How does an antibody hold a surface where positive and negative charges crowd around a few hydrophobic side chains? That is the problem posed by this site on RNA polymerase II C-terminal domain phosphatase-like 3 (CPL3) from Arabidopsis thaliana.

Here is the target: FASQKLSLVLDIDHTLLNSAKFNEVESRHEEILRKKEEQDREKPYRHLFRFLHMGMWTKLRPGIWNFLEKASKLYELHLYTMGNKLYATEMAKLLDPKGVLFNGRVISKGDDGDPLDGDERVPKSKDLEGVMGMESSVVIIDDSVRVWPQHKMNLIAVERYLYFPCSRRQFGLLGPSLLEL

And here is our starting antibody Fv: VH: EVQLVQSGAEVKKPGESLKISCKGSGYSFTDYWLGWVRQMPGKGLDWIGIIYPGDSDTRYSPSFQGQVTMSVDKSITTAYLQWNSLKASDTAMYYCARDYRMQADYTFDYWGQGTLVTVSS VL: DIQMTQSPSSLSASVGDRVTITCRASQSETKYLNWYQQKPEKAPKSLIYAASSLQSGVPSRFSGSGSGTDFTLTISSLQPEDFATYYCQQFDSFPLTFGQGTKLEIK

Numbering is sequential along each chain, and antibody residues are marked heavy or light. Every structure and outcome here comes from computational prediction, and none has been confirmed by experiment. We compare each candidate with the parent, the best design so far.

We begin with heavy A104N and light S53K, where the old residues only graze target His53 and Glu42, respectively. The result is a large predicted loss. The complex can no longer be modelled with confidence, so we cannot read new contacts or blame either substitution alone.

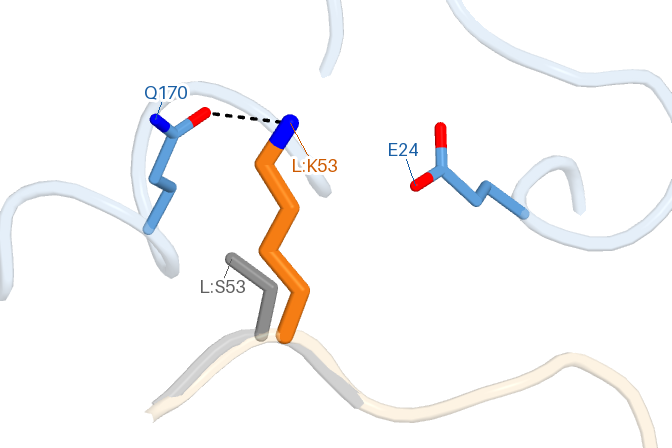
Light S53K with target Glu24 and Gln170, the old binder laid onto the new pose; in close-ups the old side chain is gray, the new one orange and target residues blue. In every panel, a dashed line is a polar contact in that particular model; the text counts only contacts that most of the models share.

Now take heavy A104G, at that same alanine, with light T30S, whose threonine rests against target Arg34. This pair is predicted to strengthen binding greatly and becomes the parent. Light Ser30 hydrogen-bonds to Arg34, while heavy Gly104 brushes target Arg50 and Phe51. Glycine may let the CDR-H3 loop settle more comfortably, but the two effects cannot be separated.

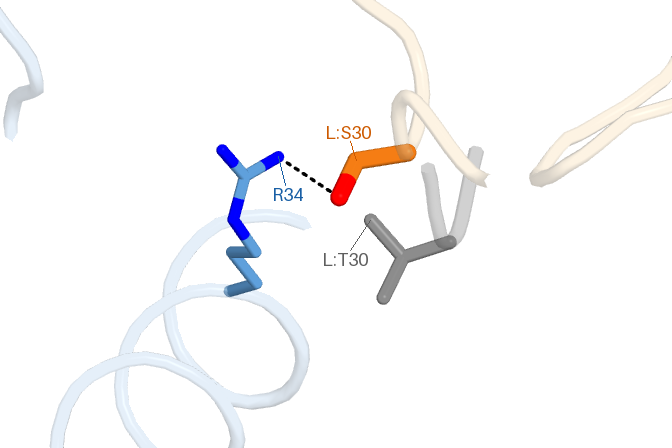
Light T30S beside target Arg34.

Light S93M and F94H replace a serine that skims target Leu52 and a phenylalanine lying against Leu52 and His53. Predicted binding is about the same, so the parent stays. The methionine adds little contact. The histidine keeps the packing and hydrogen-bonds to His53, but heavy Tyr106 loses its hydrogen bonds there, perhaps making an even trade.

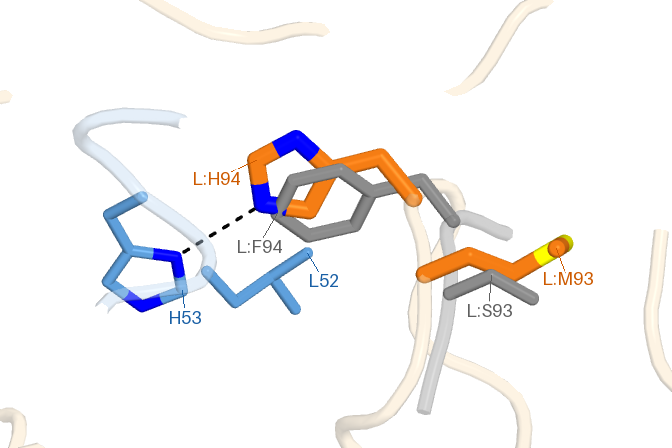
Light F94H and S93M with target Leu52 and His53.

Heavy Y52K puts lysine in place of a ring touching target Leu86. The prediction hardly moves, and we keep the tyrosine. The lysine forms a salt bridge with target Glu90, possibly offset by lost packing and a looser hold by heavy Tyr106.

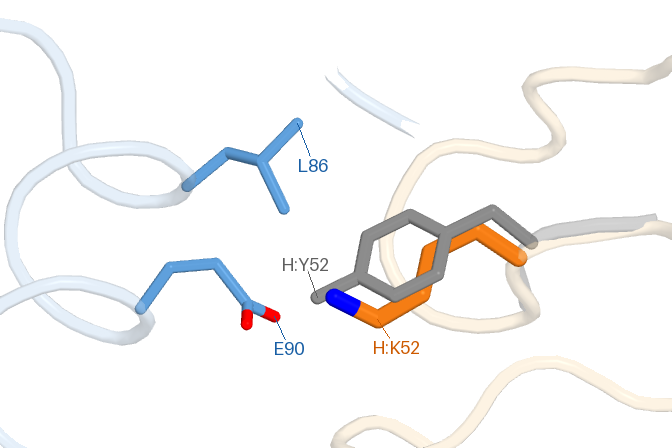
Heavy Y52K with target Leu86 and Glu90.

Next come heavy Y32Q and D105W. The tyrosine has no lasting target contact, while the aspartate forms salt bridges with target Arg41 and Arg46 and lies near Glu37. This candidate is predicted to weaken binding. The glutamine hydrogen-bonds to target Lys93, and the tryptophan lies against the aspartate's former neighbours. A neutral ring cannot balance the arginines' charge, which is a likely cost.

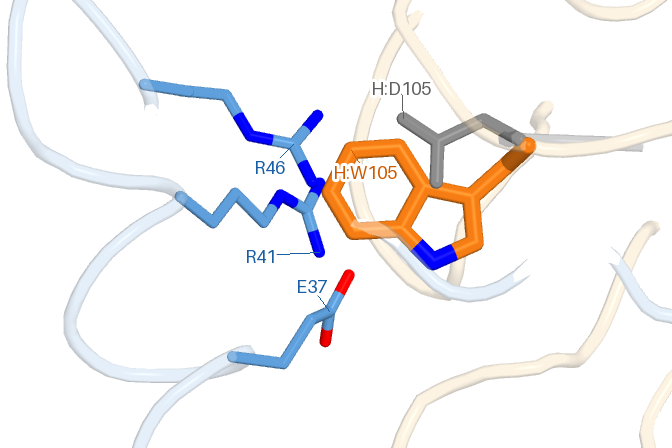
Heavy D105W among target Glu37, Arg41 and Arg46.

Light E29I and F94Y alter a glutamate just within reach of target Arg34 and the ring against target Leu52 and His53. We get a slight predicted gain and carry both forward. The isoleucine remains peripheral and the tyrosine packs as before, so the contacts do not explain the difference.

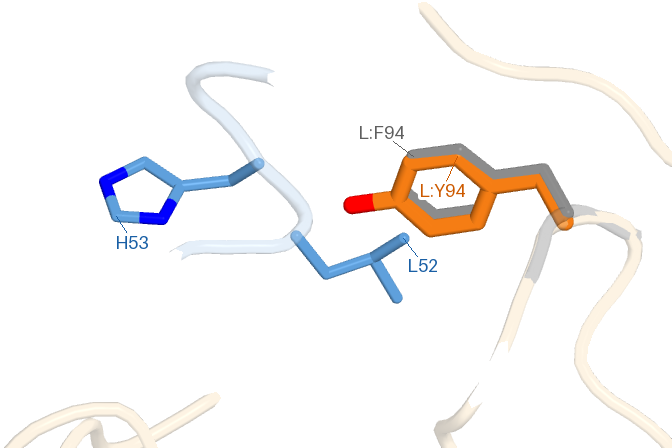
Light F94Y with target Leu52 and His53.

Heavy Y106F removes a single hydroxyl. The tyrosine nestles against target Phe51, Leu52 and His53, hydrogen-bonding to the backbone of the latter two and to the histidine side chain. The outcome is a predicted loss. Phenylalanine still meets Phe51 and His53 but gives up the hydrogen bonds and the Leu52 packing. The hydroxyl probably helps seat the ring, although other candidates shed these bonds without a net penalty.

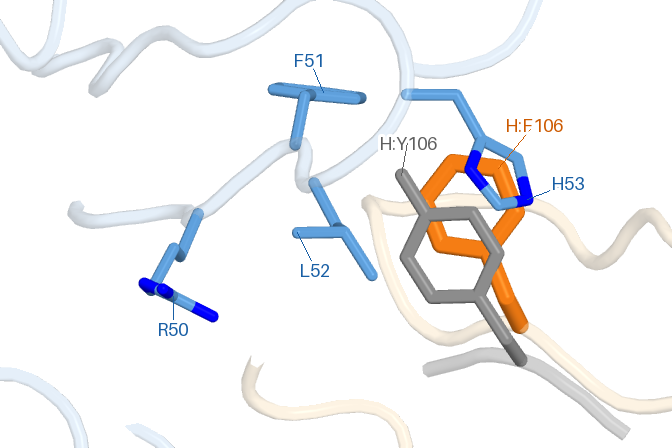
Heavy Y106F with target Arg50, Phe51, Leu52 and His53.

Consider heavy D105Q with light S93Y, changing the aspartate paired with target Arg41 and Arg46 and the serine near target Leu52. Together they are predicted to weaken binding. The glutamine manages a hydrogen bond to Arg41, and the tyrosine reaches target Phe22 and hydrogen-bonds to Glu30. Both candidates lacking heavy Asp105 fall behind, suggesting that its charge matters, though neither isolates it.

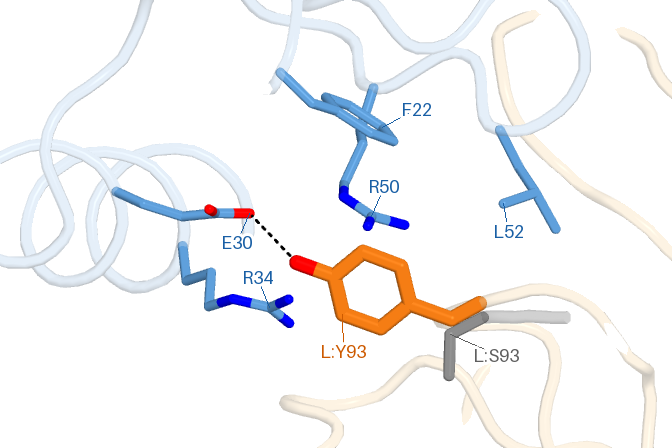
Light S93Y with target Phe22, Glu30, Arg34, Arg50 and Leu52.

Light Y32R replaces a tyrosine that hydrogen-bonds to target Glu37 and presses against both Glu37 and Arg50. Predicted binding holds level, and the parent is retained. The arginine makes a salt bridge with Glu37 and still touches Arg50, but repulsion from target Arg34, Arg41 and Arg50 may cancel the benefit.

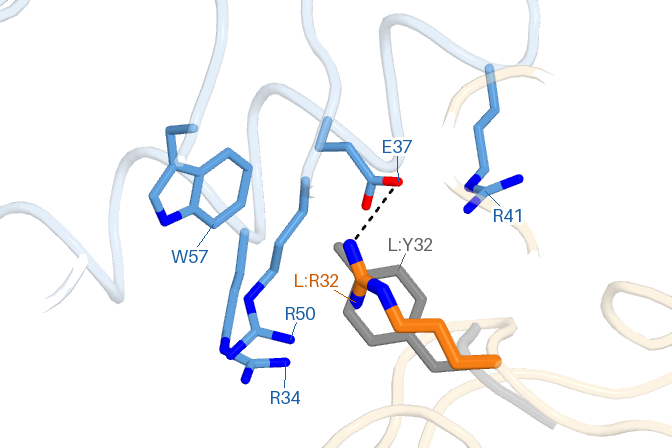
Light Y32R with target Arg34, Glu37, Arg41, Arg50 and Trp57.

Heavy M102W comes with light F91Y. In the parent, the methionine has no stable contact, and the phenylalanine lightly touches target Arg50 and Leu52. A slight predicted gain makes this the new parent. Heavy Trp102 packs against target Pro97, while light Tyr91 stays at the margin. A broad ring on proline is a plausible explanation, but the gain belongs to the pair.

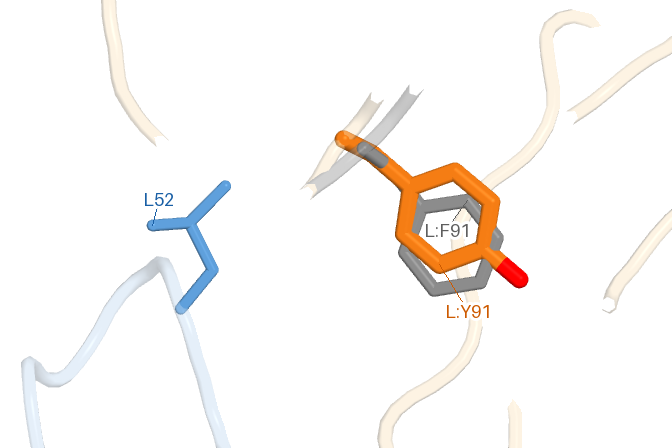
Light F91Y near target Leu52.

Now for heavy R101N and light Y94F. The arginine lies against target His53 and Glu90, forming a salt bridge with the glutamate close to positive Lys93; the tyrosine covers target Leu52 and His53. There is essentially no predicted change, and neither is kept. The asparagine hydrogen-bonds to Glu90 and touches target Phe51, and the phenylalanine preserves the packing. Those contacts seem to be adequate replacements.

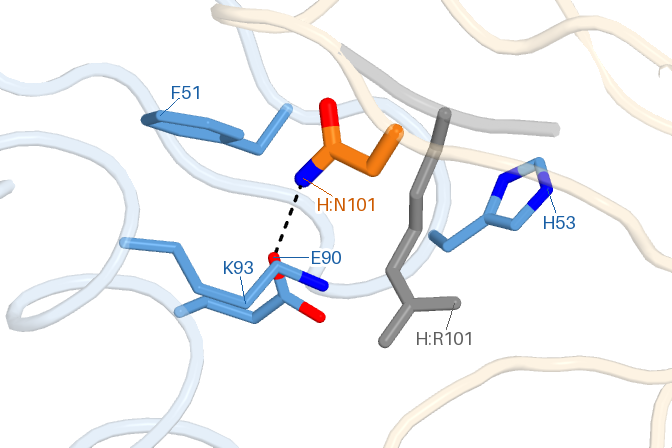
Heavy R101N with target Phe51, His53, Glu90 and Lys93.

Light Y91K exchanges the ring at the edge of target Arg50 and Leu52 for lysine. Binding is predicted to weaken sharply. The lysine makes the same faint contacts, while heavy Arg101 loses its hold on target His53 and Glu90. The ring may support the surrounding antibody loops, and a positive charge near Arg50 could add to the cost.

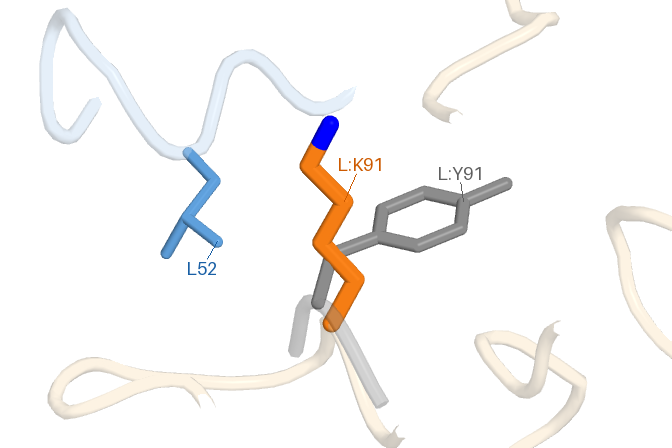
Light Y91K near target Leu52.

Heavy W33S shrinks a tryptophan that by now only grazes target His53. The predicted effect is neutral, so the parent stands. The serine has no consistent contact, and heavy Arg59 and Arg101 lose polar links to the target. Apparently neither the ring nor those links are essential here.

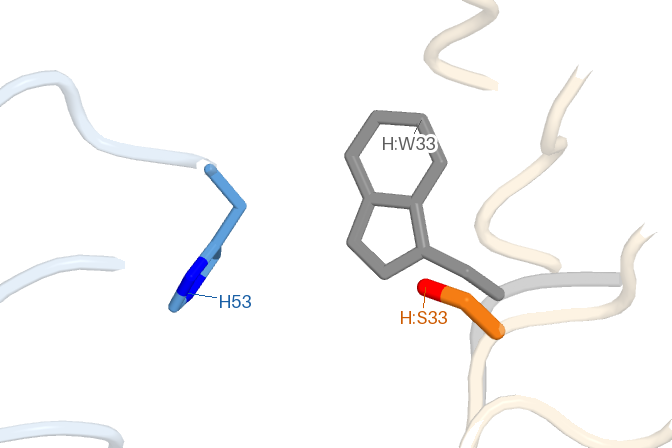
Heavy W33S near target His53.

Heavy R59T and light Y91V replace an arginine hydrogen-bonded to the backbone of target His53 and the ring bordering target Arg50 and Leu52. They bring a predicted loss. The threonine makes no lasting contact, and the valine only brushes Leu52. This fits a supporting role for the ring, although the arginine's removal may contribute.

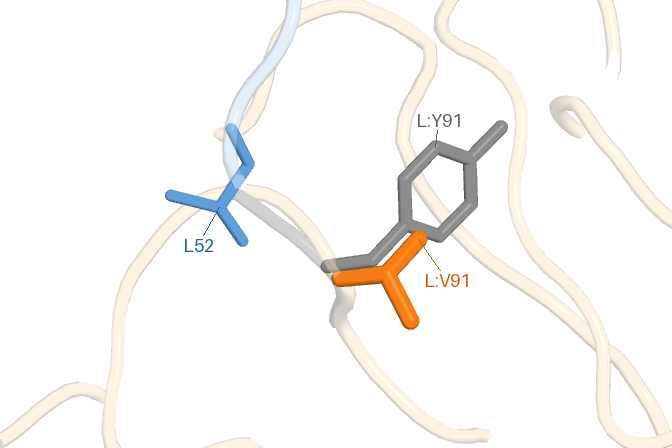
Light Y91V near target Leu52.

The best design overall carries heavy M102W and A104G with light E29I, T30S, F91Y and F94Y. It shows a large predicted gain over the start, with a confidently modelled interface.

Its sequence is: VH: EVQLVQSGAEVKKPGESLKISCKGSGYSFTDYWLGWVRQMPGKGLDWIGIIYPGDSDTRYSPSFQGQVTMSVDKSITTAYLQWNSLKASDTAMYYCARDYRWQGDYTFDYWGQGTLVTVSS VL: DIQMTQSPSSLSASVGDRVTITCRASQSISKYLNWYQQKPEKAPKSLIYAASSLQSGVPSRFSGSGSGTDFTLTISSLQPEDFATYYCQQYDSYPLTFGQGTKLEIK

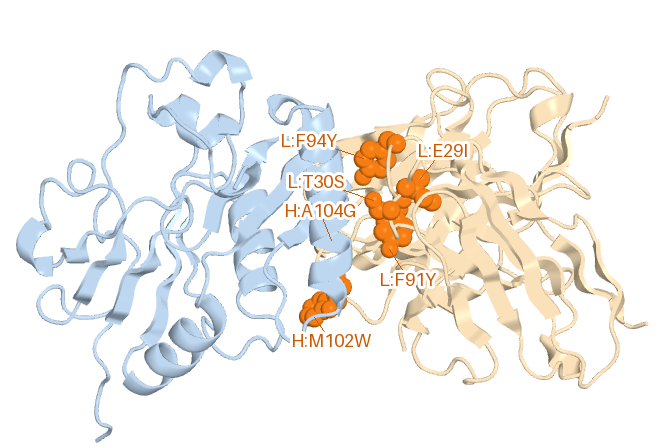
The final complex, with the target pale blue, the binder pale orange and side chains that differ from the start as orange spheres.

So what does this target want? The predictions favor carboxylates facing its arginines: heavy Asp105 at Arg41 and, judging from contacts alone, light Asp92 at Arg34 and Arg50. Around target Leu52 and His53 they favor rings, with tyrosine preferred to phenylalanine at heavy 106 and more latitude at light 94. They also favor small residues at heavy 104 and light 30, tested as a glycine and serine pair, and more tentatively heavy Trp102 against target Pro97.

Light 91 fares best as an aromatic residue, however little target it touches. The things to avoid, by these predictions, are lysine at that position, removing the hydroxyl of heavy Tyr106, and probably neutralizing heavy Asp105. On this surface of mixed charge, adding a salt bridge from heavy 52 or light 32 brings no predicted gain.